Engineer: His20 catches my eye on this target, the plasmid stabilization protein from Planctomycetia. It sits on a helix beside Phe19 and Leu23. The target sequence is: MNGRISKRRAAERDLVDVFHYYLSKKTLKTARGFLTQAEATFERLAKMPSLGTRYHLPGRDDVEVRYMPISRFRMYIVFYRPATDGVEILRVIHGARDIESLAGLHPG
The binder is a nanobody, numbered sequentially along the chain shown. The starting sequence is: QVQLQESGGGLVQAGGSLRLTCALSERISRRYVMGWFRQPPGKEREFVASLSWGGGGPHYTDSVKGRFTISRDNAENTLYLQMNSLKTEDTAVYYCAAGSFNFSTFQGLYAYWGQGTQVTVSS

Predicted starting complex, target first:
């Protein structure tokens, strides 16, 4: 019924790190809320992989990477690519970081 | 089901040290996160420290950085919290917690909790 969601290891690590950031600065409830909203965002993208904005990787116009803010945690951006029956989540990154220098956005 | 049991709590003078131990009933896969929380008298339970799978962490709340060290012994299936330079503010019931982080079938982190061990720091 819903599209398939797969996550690269770097994206899983990103999610755990953001969770613990909120845990250290806020509450367990807020930290769990982040994971809930991230999953809801992934589910929307899996149903409609073209929903996010296309991100052009320098030197890699042959790769379709897209991004979308996480609902209610909009400072965190999901980077993903469409897949055959859903999406592959590449990274979850704070929007103020230097995105172009980050590892894990390239296919492979 | 993972069962957690804390030990090592007690009464200690300010400036002293304690080492908390958390025994886990079964080996936890690398998809788990493990941590320590505490509940000071009359306050809500708060985060202390964690280790995550895949080499992320450790993470510490600001008030314990430099004084507390979280560690894990995979062979003994045990989580530790070394608490140095203890302050009266560190008085609390300390809880060990663990949870799975499964992105295929979402589970909340820190789903499993121990019963707690009392740490009392006297001046």
């Amino acid at each position: 019924m819903n599209g398939r969601i797969s996550k690269r290891r770097a994206a899983e690590r990103d999610l755990v790190d953001v969770f613990h950031y909120y845990l250290s600065k806020k509450t367990l409830k807020t930290a769990r809320g982040f994971l809930t909203q991230a999953e809801a965002t992934f589910e929307r993208l899996a149903k409609m992989p073209s929903l996010g904005t296309r991100y052009h990787l320098p030197g890699r116009d042959d790769v379709e990477v897209r991004y979308m803010p996480i609902s209610r945690f909009r400072m965190y951006i999901v980077f993903y690519r469409p897949a055959t029956d859903g999406v592959e989540i590449l990274r979850v990154i704070h929007g103020a970081r230097d995105i172009e220098s980050l590892a894990g956005l390239h296919p492979g | 089901q993972v069962q957690l049991q804390e030990s090592g709590g007690g009464l200690v003078q300010a400036g002293g040290s304690l080492r908390l131990t958390c025994a886990l009933s079964e080996r936890i896969s690398r998809r788990y996160v493990m941590g320590w929380f505490r509940q000071p008298p009359g306050k809500e339970r708060e985060f202390v420290a964690s280790l995550s799978w895949g080499g992320g962490g450790p993470h510490y709340t600001d008030s314990v950085k430099g004084r507390f060290t979280i560690s894990r012994d995979n062979a003994e299936n045990t989580l530790y919290l070394q608490m140095n330079s203890l302050k009266t503010e560190d008085t609390a019931v300390y809880y060990c917690a663990a949870g799975s982080f499964n992105f295929s079938t979402f589970q909340g982190l820190y789903a499993y909790w121990g019963q707690g061990t009392q740490v009392t720091v006297s001046s």
What surrounds that histidine?

Analyst: In the starting model, five binder residues do: Val33 in CDR1, Ser50 and His59 in CDR2, Phe47 in the framework and Tyr110 in CDR3. The rest of CDR3 lies over a greasy helical surface, including Val16, Phe19 and Leu35, with charged target residues such as Lys7, Glu12 and Arg32 around it. All of this, poses and binding outcomes alike, is estimated by computer and not measured, so whether any design really binds is unknown.

Engineer: Then take each mutant from the best design so far. The first combines serine 50 to glycine, serine 104 to tyrosine and tyrosine 110 to glycine. Ser50 hydrogen-bonds to the target's His20, Ser104 has no steady contact, and Tyr110 packs against Phe19, hydrogen-bonds to His20 and reaches Arg32 through its backbone. Does this trio reduce how well the binder holds onto the target?

Analyst: Yes, the predicted hold is much reduced, and the starting design remains the best. The model finds no trustworthy placement for this mutant, so its contacts can't be read. Glycine has no side chain to replace tyrosine's aromatic ring, which may contribute, but the three replacements aren't separated.

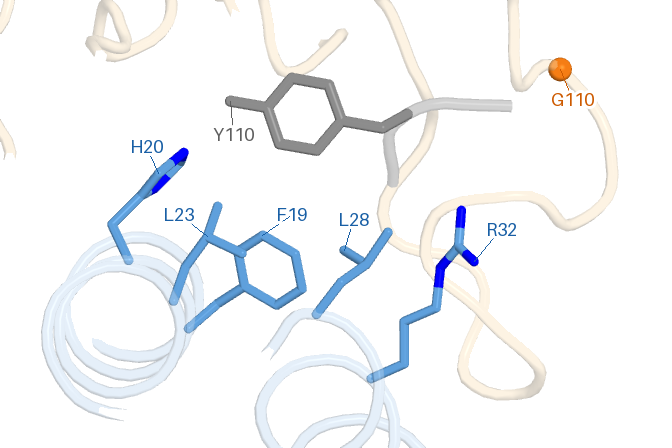
Tyrosine 110 to glycine, laid onto the earlier design's pose: old side chain gray, new one orange, and target residues Phe19, His20, Leu23, Leu28 and Arg32 blue. These views use one predicted model apiece and draw its polar contacts as dashes; the text goes by what most predictions agree on, which may be fewer bonds.

Engineer: Next, serine 52 to isoleucine in CDR2, with phenylalanine 103 to serine and serine 104 to alanine in CDR3. Ser52 only grazes the target's Val16, Phe103 packs against Lys7, Glu12 and Leu15, and Ser104 is idle. Is binding diminished in this mutant?

Analyst: No, it is predicted to be about the same, so the best design so far doesn't change. Ser103 loses the phenylalanine's contacts, while Ile52 now packs on Val16, as does Val33. That new greasy contact may offset the loss, though the mixture can't prove it.

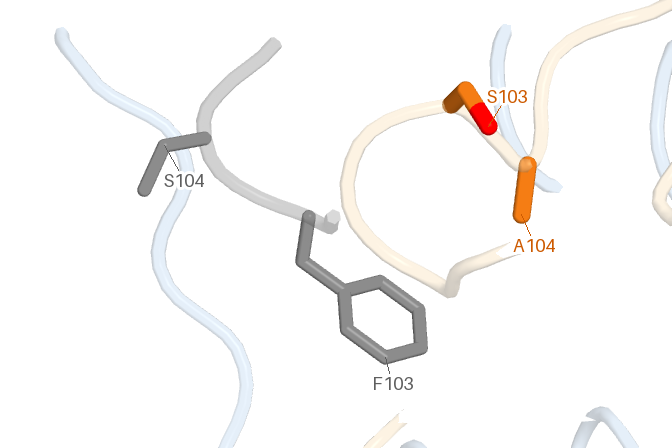
Phenylalanine 103 to serine and serine 104 to alanine, with the old binder laid onto the new pose; no target residue is close enough to be drawn.

Engineer: Now serine 50 to valine, tyrosine 110 to phenylalanine and alanine 111 to valine. Ser50 and Tyr110 have the His20 contacts we've covered, and Ala111 lightly touches the target's Arg32. How does this mutant compare with the best design so far?

Analyst: It fares far worse in the predictions and is set aside. Again there is no reliable pose to interpret. Valine can't hydrogen-bond through its side chain, and phenylalanine lacks tyrosine's hydroxyl, so lost polarity near His20 is a plausible cause, not an established one.

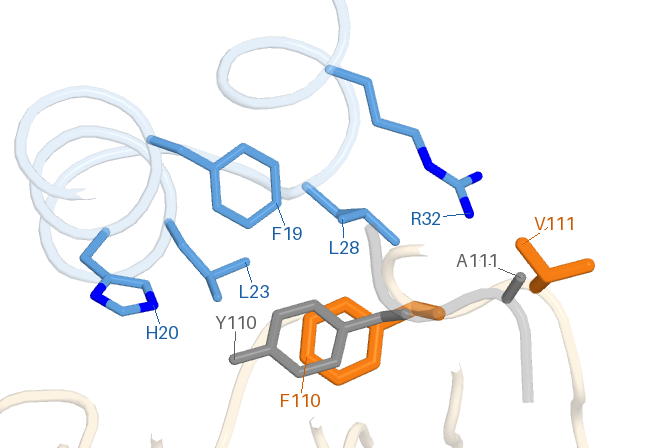
Tyrosine 110 to phenylalanine and alanine 111 to valine, with target residues Phe19, His20, Leu23, Leu28 and Arg32.

Engineer: Staying in CDR3: phenylalanine 101 to isoleucine, leucine 109 to asparagine and tyrosine 110 to isoleucine. Phe101 packs on the target's Val16 and Leu35. Leu109 packs on Phe19, and its backbone hydrogen-bonds to Arg32. Does this render the binder less effective?

Analyst: Yes, much less effective by prediction, so the best design so far stands. The modelled placement is too uncertain to yield contacts. Polar asparagine is a poor substitute for leucine against Phe19, which may matter, but two aromatic rings vanish at the same time.

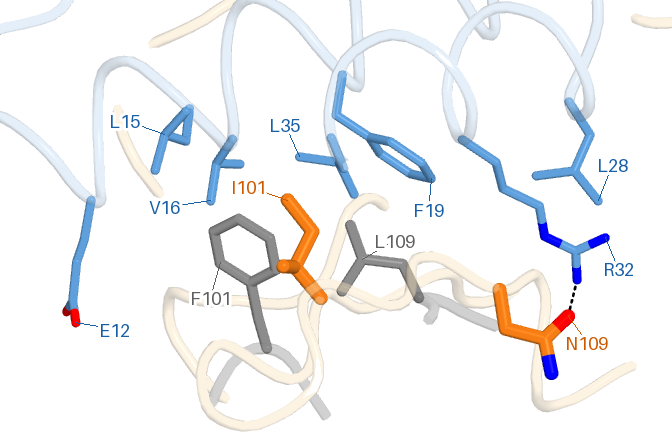
Phenylalanine 101 to isoleucine and leucine 109 to asparagine, with target residues Glu12, Leu15, Val16, Phe19, Leu28, Arg32 and Leu35.

Engineer: A single replacement, then: glycine 108 to asparagine, also in CDR3. Gly108 makes no steady contact. Does the change leave binding unchanged?

Analyst: Yes, roughly unchanged in the predictions, and the best design so far is kept. Asn108 makes only slight contact with the target's Arg32, so the added side chain probably has little to do there.

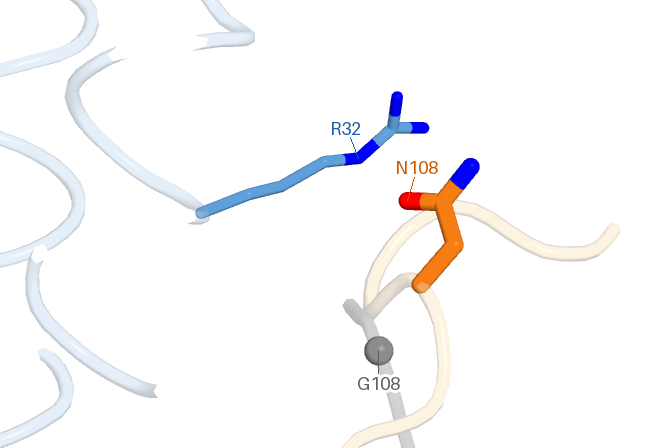
Glycine 108 to asparagine, with target residue Arg32.

Engineer: Three more in CDR3: glycine 99 to isoleucine, phenylalanine 106 to leucine and glutamine 107 to arginine. Only Phe106 has a steady contact beforehand, packing on the target's Leu35. How would you rate this as a modification?

Analyst: Beneficial, most likely, and by a large predicted margin. All three replacements carry forward in a new best design.
The pose shifts. Ile99 packs on Phe19. Leu106 reaches Lys7, Leu15, Leu35, Glu39 and Phe42, and its backbone hydrogen-bonds to Glu39. Arg107 packs on Thr36 and Glu39 and forms salt bridges with Glu39 and Glu43. Some packing on His20 is lost, from Phe47 and Ser50. Arginine's positive charge suits those glutamates, a likely help, but credit can't be divided among the three.

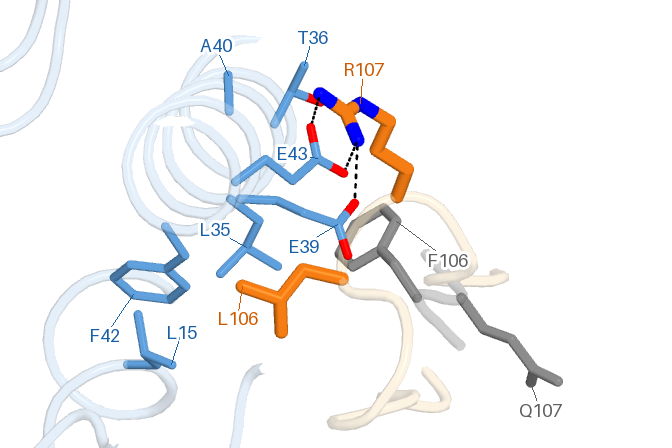
Phenylalanine 106 to leucine and glutamine 107 to arginine, with target residues Leu15, Leu35, Thr36, Glu39, Ala40, Phe42 and Glu43.

Engineer: So is it the charge? Arginine 107 to tyrosine, on its own, swaps those salt bridges for an aromatic ring. Does it reduce how well the binder holds on?

Analyst: Yes, the predicted hold is reduced, and Arg107 stays. Tyr107 still packs on Thr36, Glu39 and Glu43, and it hydrogen-bonds to Glu43. Being uncharged, though, it can't form a salt bridge, which probably explains much of the drop. Leu106 also loses its backbone bond to Glu39.

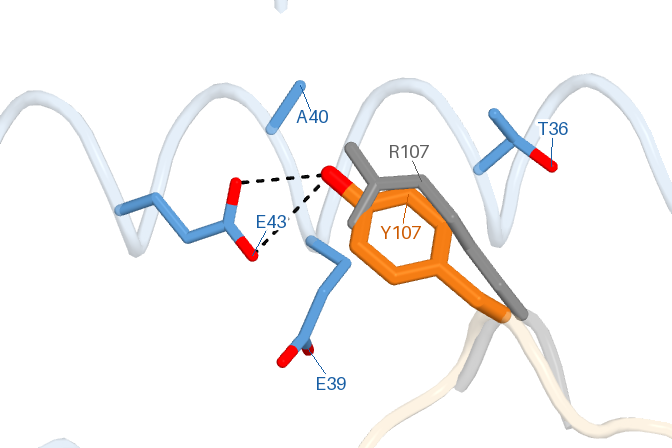
Arginine 107 to tyrosine, with target residues Thr36, Glu39, Ala40 and Glu43.

Engineer: Next come phenylalanine 101 to tyrosine, phenylalanine 103 to aspartate and arginine 107 to glutamine. Phe101 now packs on Val16, Phe19 and Leu35. Phe103 packs on Glu12 and Val16, with a backbone hydrogen bond to Lys7. Is binding diminished in this mutant?

Analyst: Yes, greatly diminished in the predictions, so the best design so far is retained. No dependable pose emerges. Asp103 would put a negative charge where the phenylalanine lies against Glu12, a possible source of repulsion, but the trial doesn't isolate it.

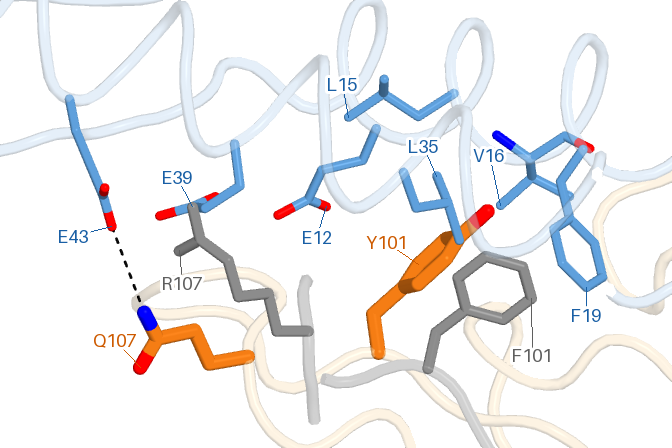
Phenylalanine 101 to tyrosine and arginine 107 to glutamine, with target residues Glu12, Leu15, Val16, Phe19, Leu35, Glu39 and Glu43.

Engineer: Another single replacement: threonine 105 to asparagine, in CDR3. Thr105 only brushes the target's Glu39. How does the mutant fare against the best design so far?

Analyst: It fares better by prediction, and Asn105 joins the best design. The contacts don't explain why. Asn105 touches Glu39 as lightly as threonine did, and Arg107 even loses its salt bridge to Glu39 while keeping the one to Glu43. His59 gains packing on Ser24.

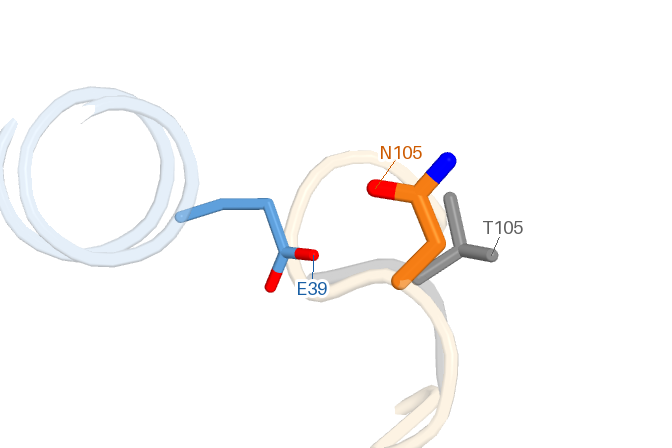
Threonine 105 to asparagine, with target residue Glu39.

Engineer: Back to CDR2, with serine 50 to isoleucine alone. In the current pose, Ser50 lightly touches His20 and Leu23. Does isoleucine make the binder less effective?

Analyst: Yes, less effective in the predictions, so Ser50 remains. Ile50 actually packs more fully on both residues, while His59 loses its contact with Ser24. More contact isn't a gain here; perhaps the larger side chain crowds this spot.

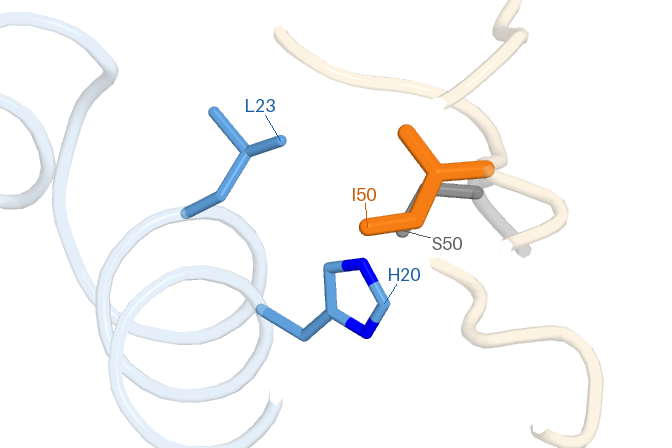
Serine 50 to isoleucine, with target residues His20 and Leu23.

Engineer: Now isoleucine 99 to glycine, phenylalanine 101 to tyrosine and phenylalanine 103 to methionine. Ile99 packs on Phe19, and the two phenylalanines have the contacts given earlier. Does this leave binding unchanged?

Analyst: No, predicted binding goes down sharply, and the best design so far holds its place. The pose shifts. Gly99 has no steady contact, Tyr101 packs on Glu12 and Val16 but loses Phe19 and Leu35, and Met103 packs on Lys7 alone. Arg31 gains a salt bridge with Glu12, which evidently doesn't compensate. Less greasy packing on Phe19 and Leu35 is a reasonable suspect.

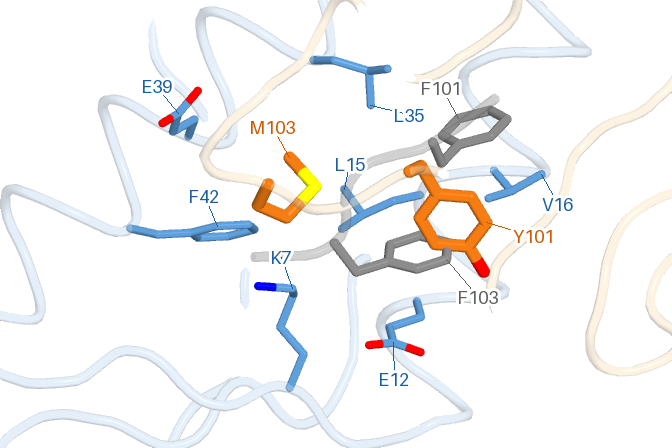
Phenylalanine 101 to tyrosine and phenylalanine 103 to methionine, with target residues Lys7, Glu12, Leu15, Val16, Leu35, Glu39 and Phe42.

Engineer: Try serine 52 to arginine and glycine 57 to serine in CDR2, plus arginine 107 to alanine. Ser52 and Gly57 make only slight contacts around His20, while Arg107 packs on Glu39 and bridges to Glu43. Your rating?

Analyst: Harmful, most likely, so none of the three is adopted. Arg52 forms a salt bridge with the target's Asp17 but also sits near Arg13, a like charge. Ser57 adds almost nothing. Ala107 keeps only a backbone hydrogen bond to Glu39. Losing the charge at 107 probably hurts, in line with the tyrosine result, though this trio doesn't isolate it.

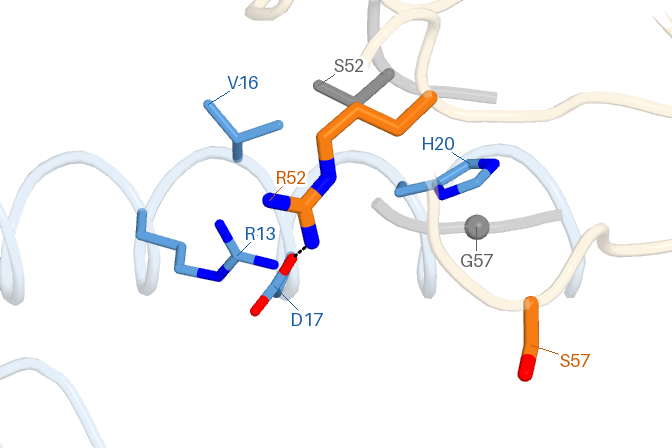
Serine 52 to arginine and glycine 57 to serine, with target residues Arg13, Val16, Asp17 and His20.

Engineer: What about valine 33 to alanine in CDR1, asparagine 105 to serine and alanine 111 to aspartate? Val33 packs on His20, while Asn105 and Ala111 lightly touch Glu39 and Arg32. Does this reduce the binder's hold?

Analyst: Yes, by a wide predicted margin, and the best design so far is unchanged. Ser105 hydrogen-bonds to Glu39 and Asp111 forms a salt bridge with Arg32, yet the outcome is poor. Ala33 hardly meets His20; its smaller side chain may leave a gap, but the blame can't be assigned.

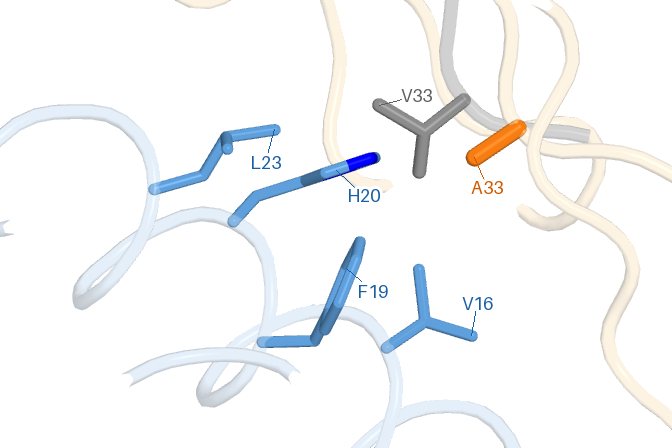
Valine 33 to alanine, with target residues Val16, Phe19, His20 and Leu23.

Engineer: Next, histidine 59 to tyrosine, phenylalanine 103 to methionine and leucine 106 to valine. His59 packs on His20 and Ser24, and Leu106 still has its broad set of contacts. Is binding diminished?

Analyst: Yes, diminished in the predictions, so all three originals stay. Tyr59 adds packing on Tyr21, and Met103 loses Val16. Val106 keeps Leu35 and the backbone bond to Glu39 but no longer packs on Lys7, Leu15 or Phe42. Valine's shorter side chain probably accounts for that lost reach, if not for the whole result.

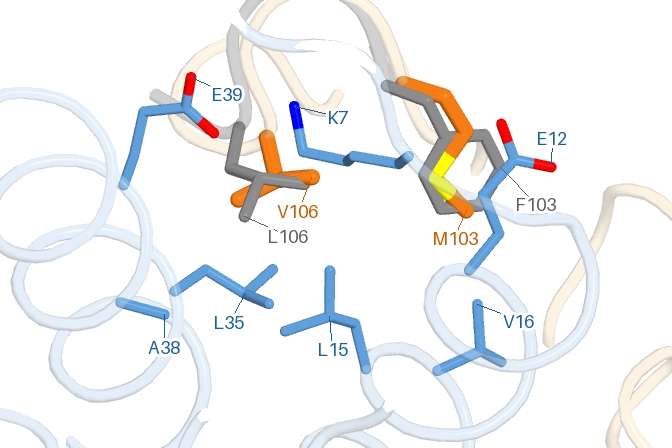
Phenylalanine 103 to methionine and leucine 106 to valine, with target residues Lys7, Glu12, Leu15, Val16, Leu35, Ala38 and Glu39.

Engineer: Then valine 33 to leucine, leucine 106 to arginine and leucine 109 to glycine. Leu109 now packs on Phe19, Arg32 and Leu35. How does this one compare?

Analyst: It fares far worse by prediction and is dropped. Leu33 packs on Phe19 and His20. Arg106 bridges to Glu43, but neighboring Arg107 loses that same bridge, so the charge may be merely relocated at the cost of leucine's greasy packing. Gly109 keeps only a backbone hydrogen bond to Arg32.

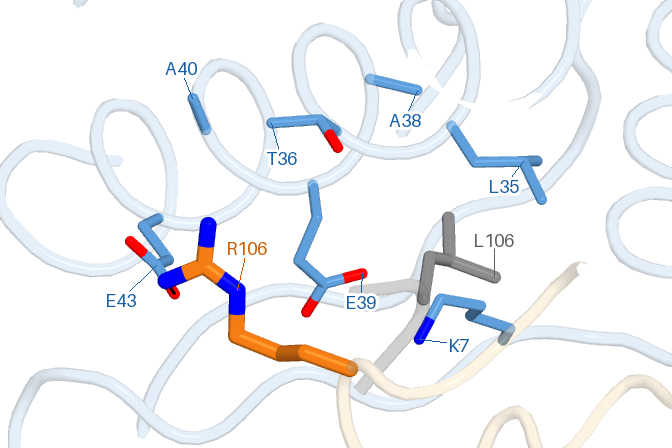
Leucine 106 to arginine, with target residues Lys7, Leu35, Thr36, Ala38, Glu39, Ala40 and Glu43.

Engineer: Now valine 33 to isoleucine, serine 52 to histidine and alanine 111 to isoleucine. Before the change, Val33 packs on His20, Ser52 grazes Val16 and His20, and Ala111 grazes Arg32. Does this make the binder less effective?

Analyst: No, more effective in the predictions, and all three enter the best design. Ile33 packs on Val16, Phe19 and His20, His52 on Val16 and His20, and Ile111 on Leu28. Arg31 gains a salt bridge with Glu12, though it also sits near Arg9. Larger side chains filling space against the helices would fit the gain, but it belongs to the group.

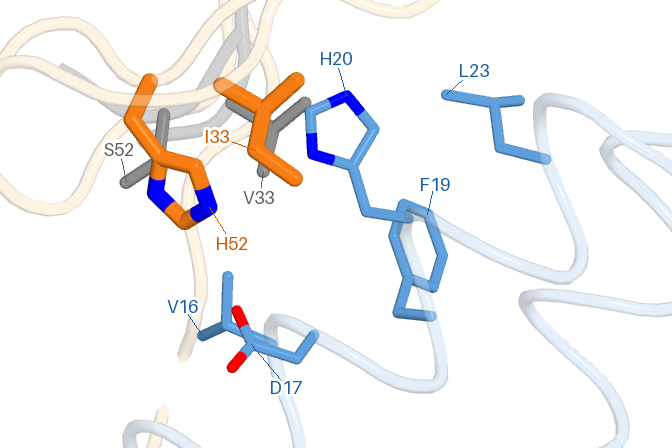
Valine 33 to isoleucine and serine 52 to histidine, with target residues Val16, Asp17, Phe19, His20 and Leu23.

Engineer: From there, leucine 106 to phenylalanine, leucine 109 to aspartate and isoleucine 111 to asparagine. These replace the three greasy CDR3 residues whose contacts you've described. Does binding stay unchanged?

Analyst: No, predicted binding goes down a long way, and the best design so far survives intact. Phe106 keeps most packing but loses Phe42 and the backbone bond to Glu39. Asp109 has no steady contact, and Asn111 only skims Arg32. A charged aspartate is ill suited to the greasy surface leucine covers, a likely factor among three.

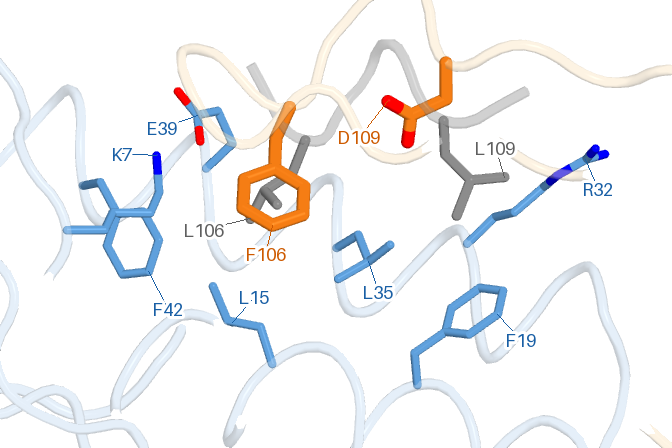
Leucine 106 to phenylalanine and leucine 109 to aspartate, with target residues Lys7, Leu15, Phe19, Arg32, Leu35, Glu39 and Phe42.

Engineer: Which design comes out on top overall?

Analyst: The one carrying Ile33, His52, Ile99, Asn105, Leu106, Arg107 and Ile111, predicted to be far better than the start. Its sequence is: QVQLQESGGGLVQAGGSLRLTCALSERISRRYIMGWFRQPPGKEREFVASLHWGGGGPHYTDSVKGRFTISRDNAENTLYLQMNSLKTEDTAVYYCAAISFNFSNLRGLYIYWGQGTQVTVSS

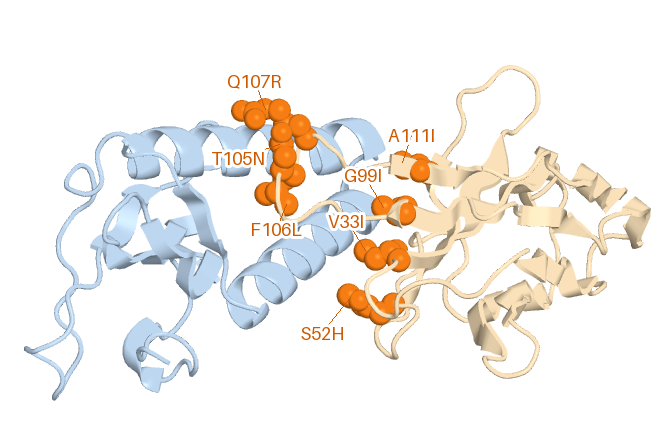
The whole final complex, target pale blue and binder pale orange, with side chains that differ from the start as orange spheres.

Engineer: So what does this target want from a binder?

Analyst: The predictions favor a greasy CDR3 over Phe19, Leu35 and their neighbors: Ile99, Phe101, Leu106 and Leu109, with Ile111 on Leu28. Every replacement tried at 101 or 109 sits in a much weaker mutant, always with company. Phe103 is less clear, since serine there is tolerated in one early combination.
The firmest lessons come from single replacements. Keep a positive charge at 107 for Glu43, keep position 50 small and polar beside His20, and prefer asparagine to threonine at 105, for reasons the contacts don't show. Position 108 seems indifferent to asparagine.
More tentatively, keep Tyr110, and use isoleucine at 33 and histidine at 52 to cover Val16 and His20. Avoid polar or acidic side chains on the greasy patch, and don't assume that an added salt bridge or more packing means stronger predicted binding.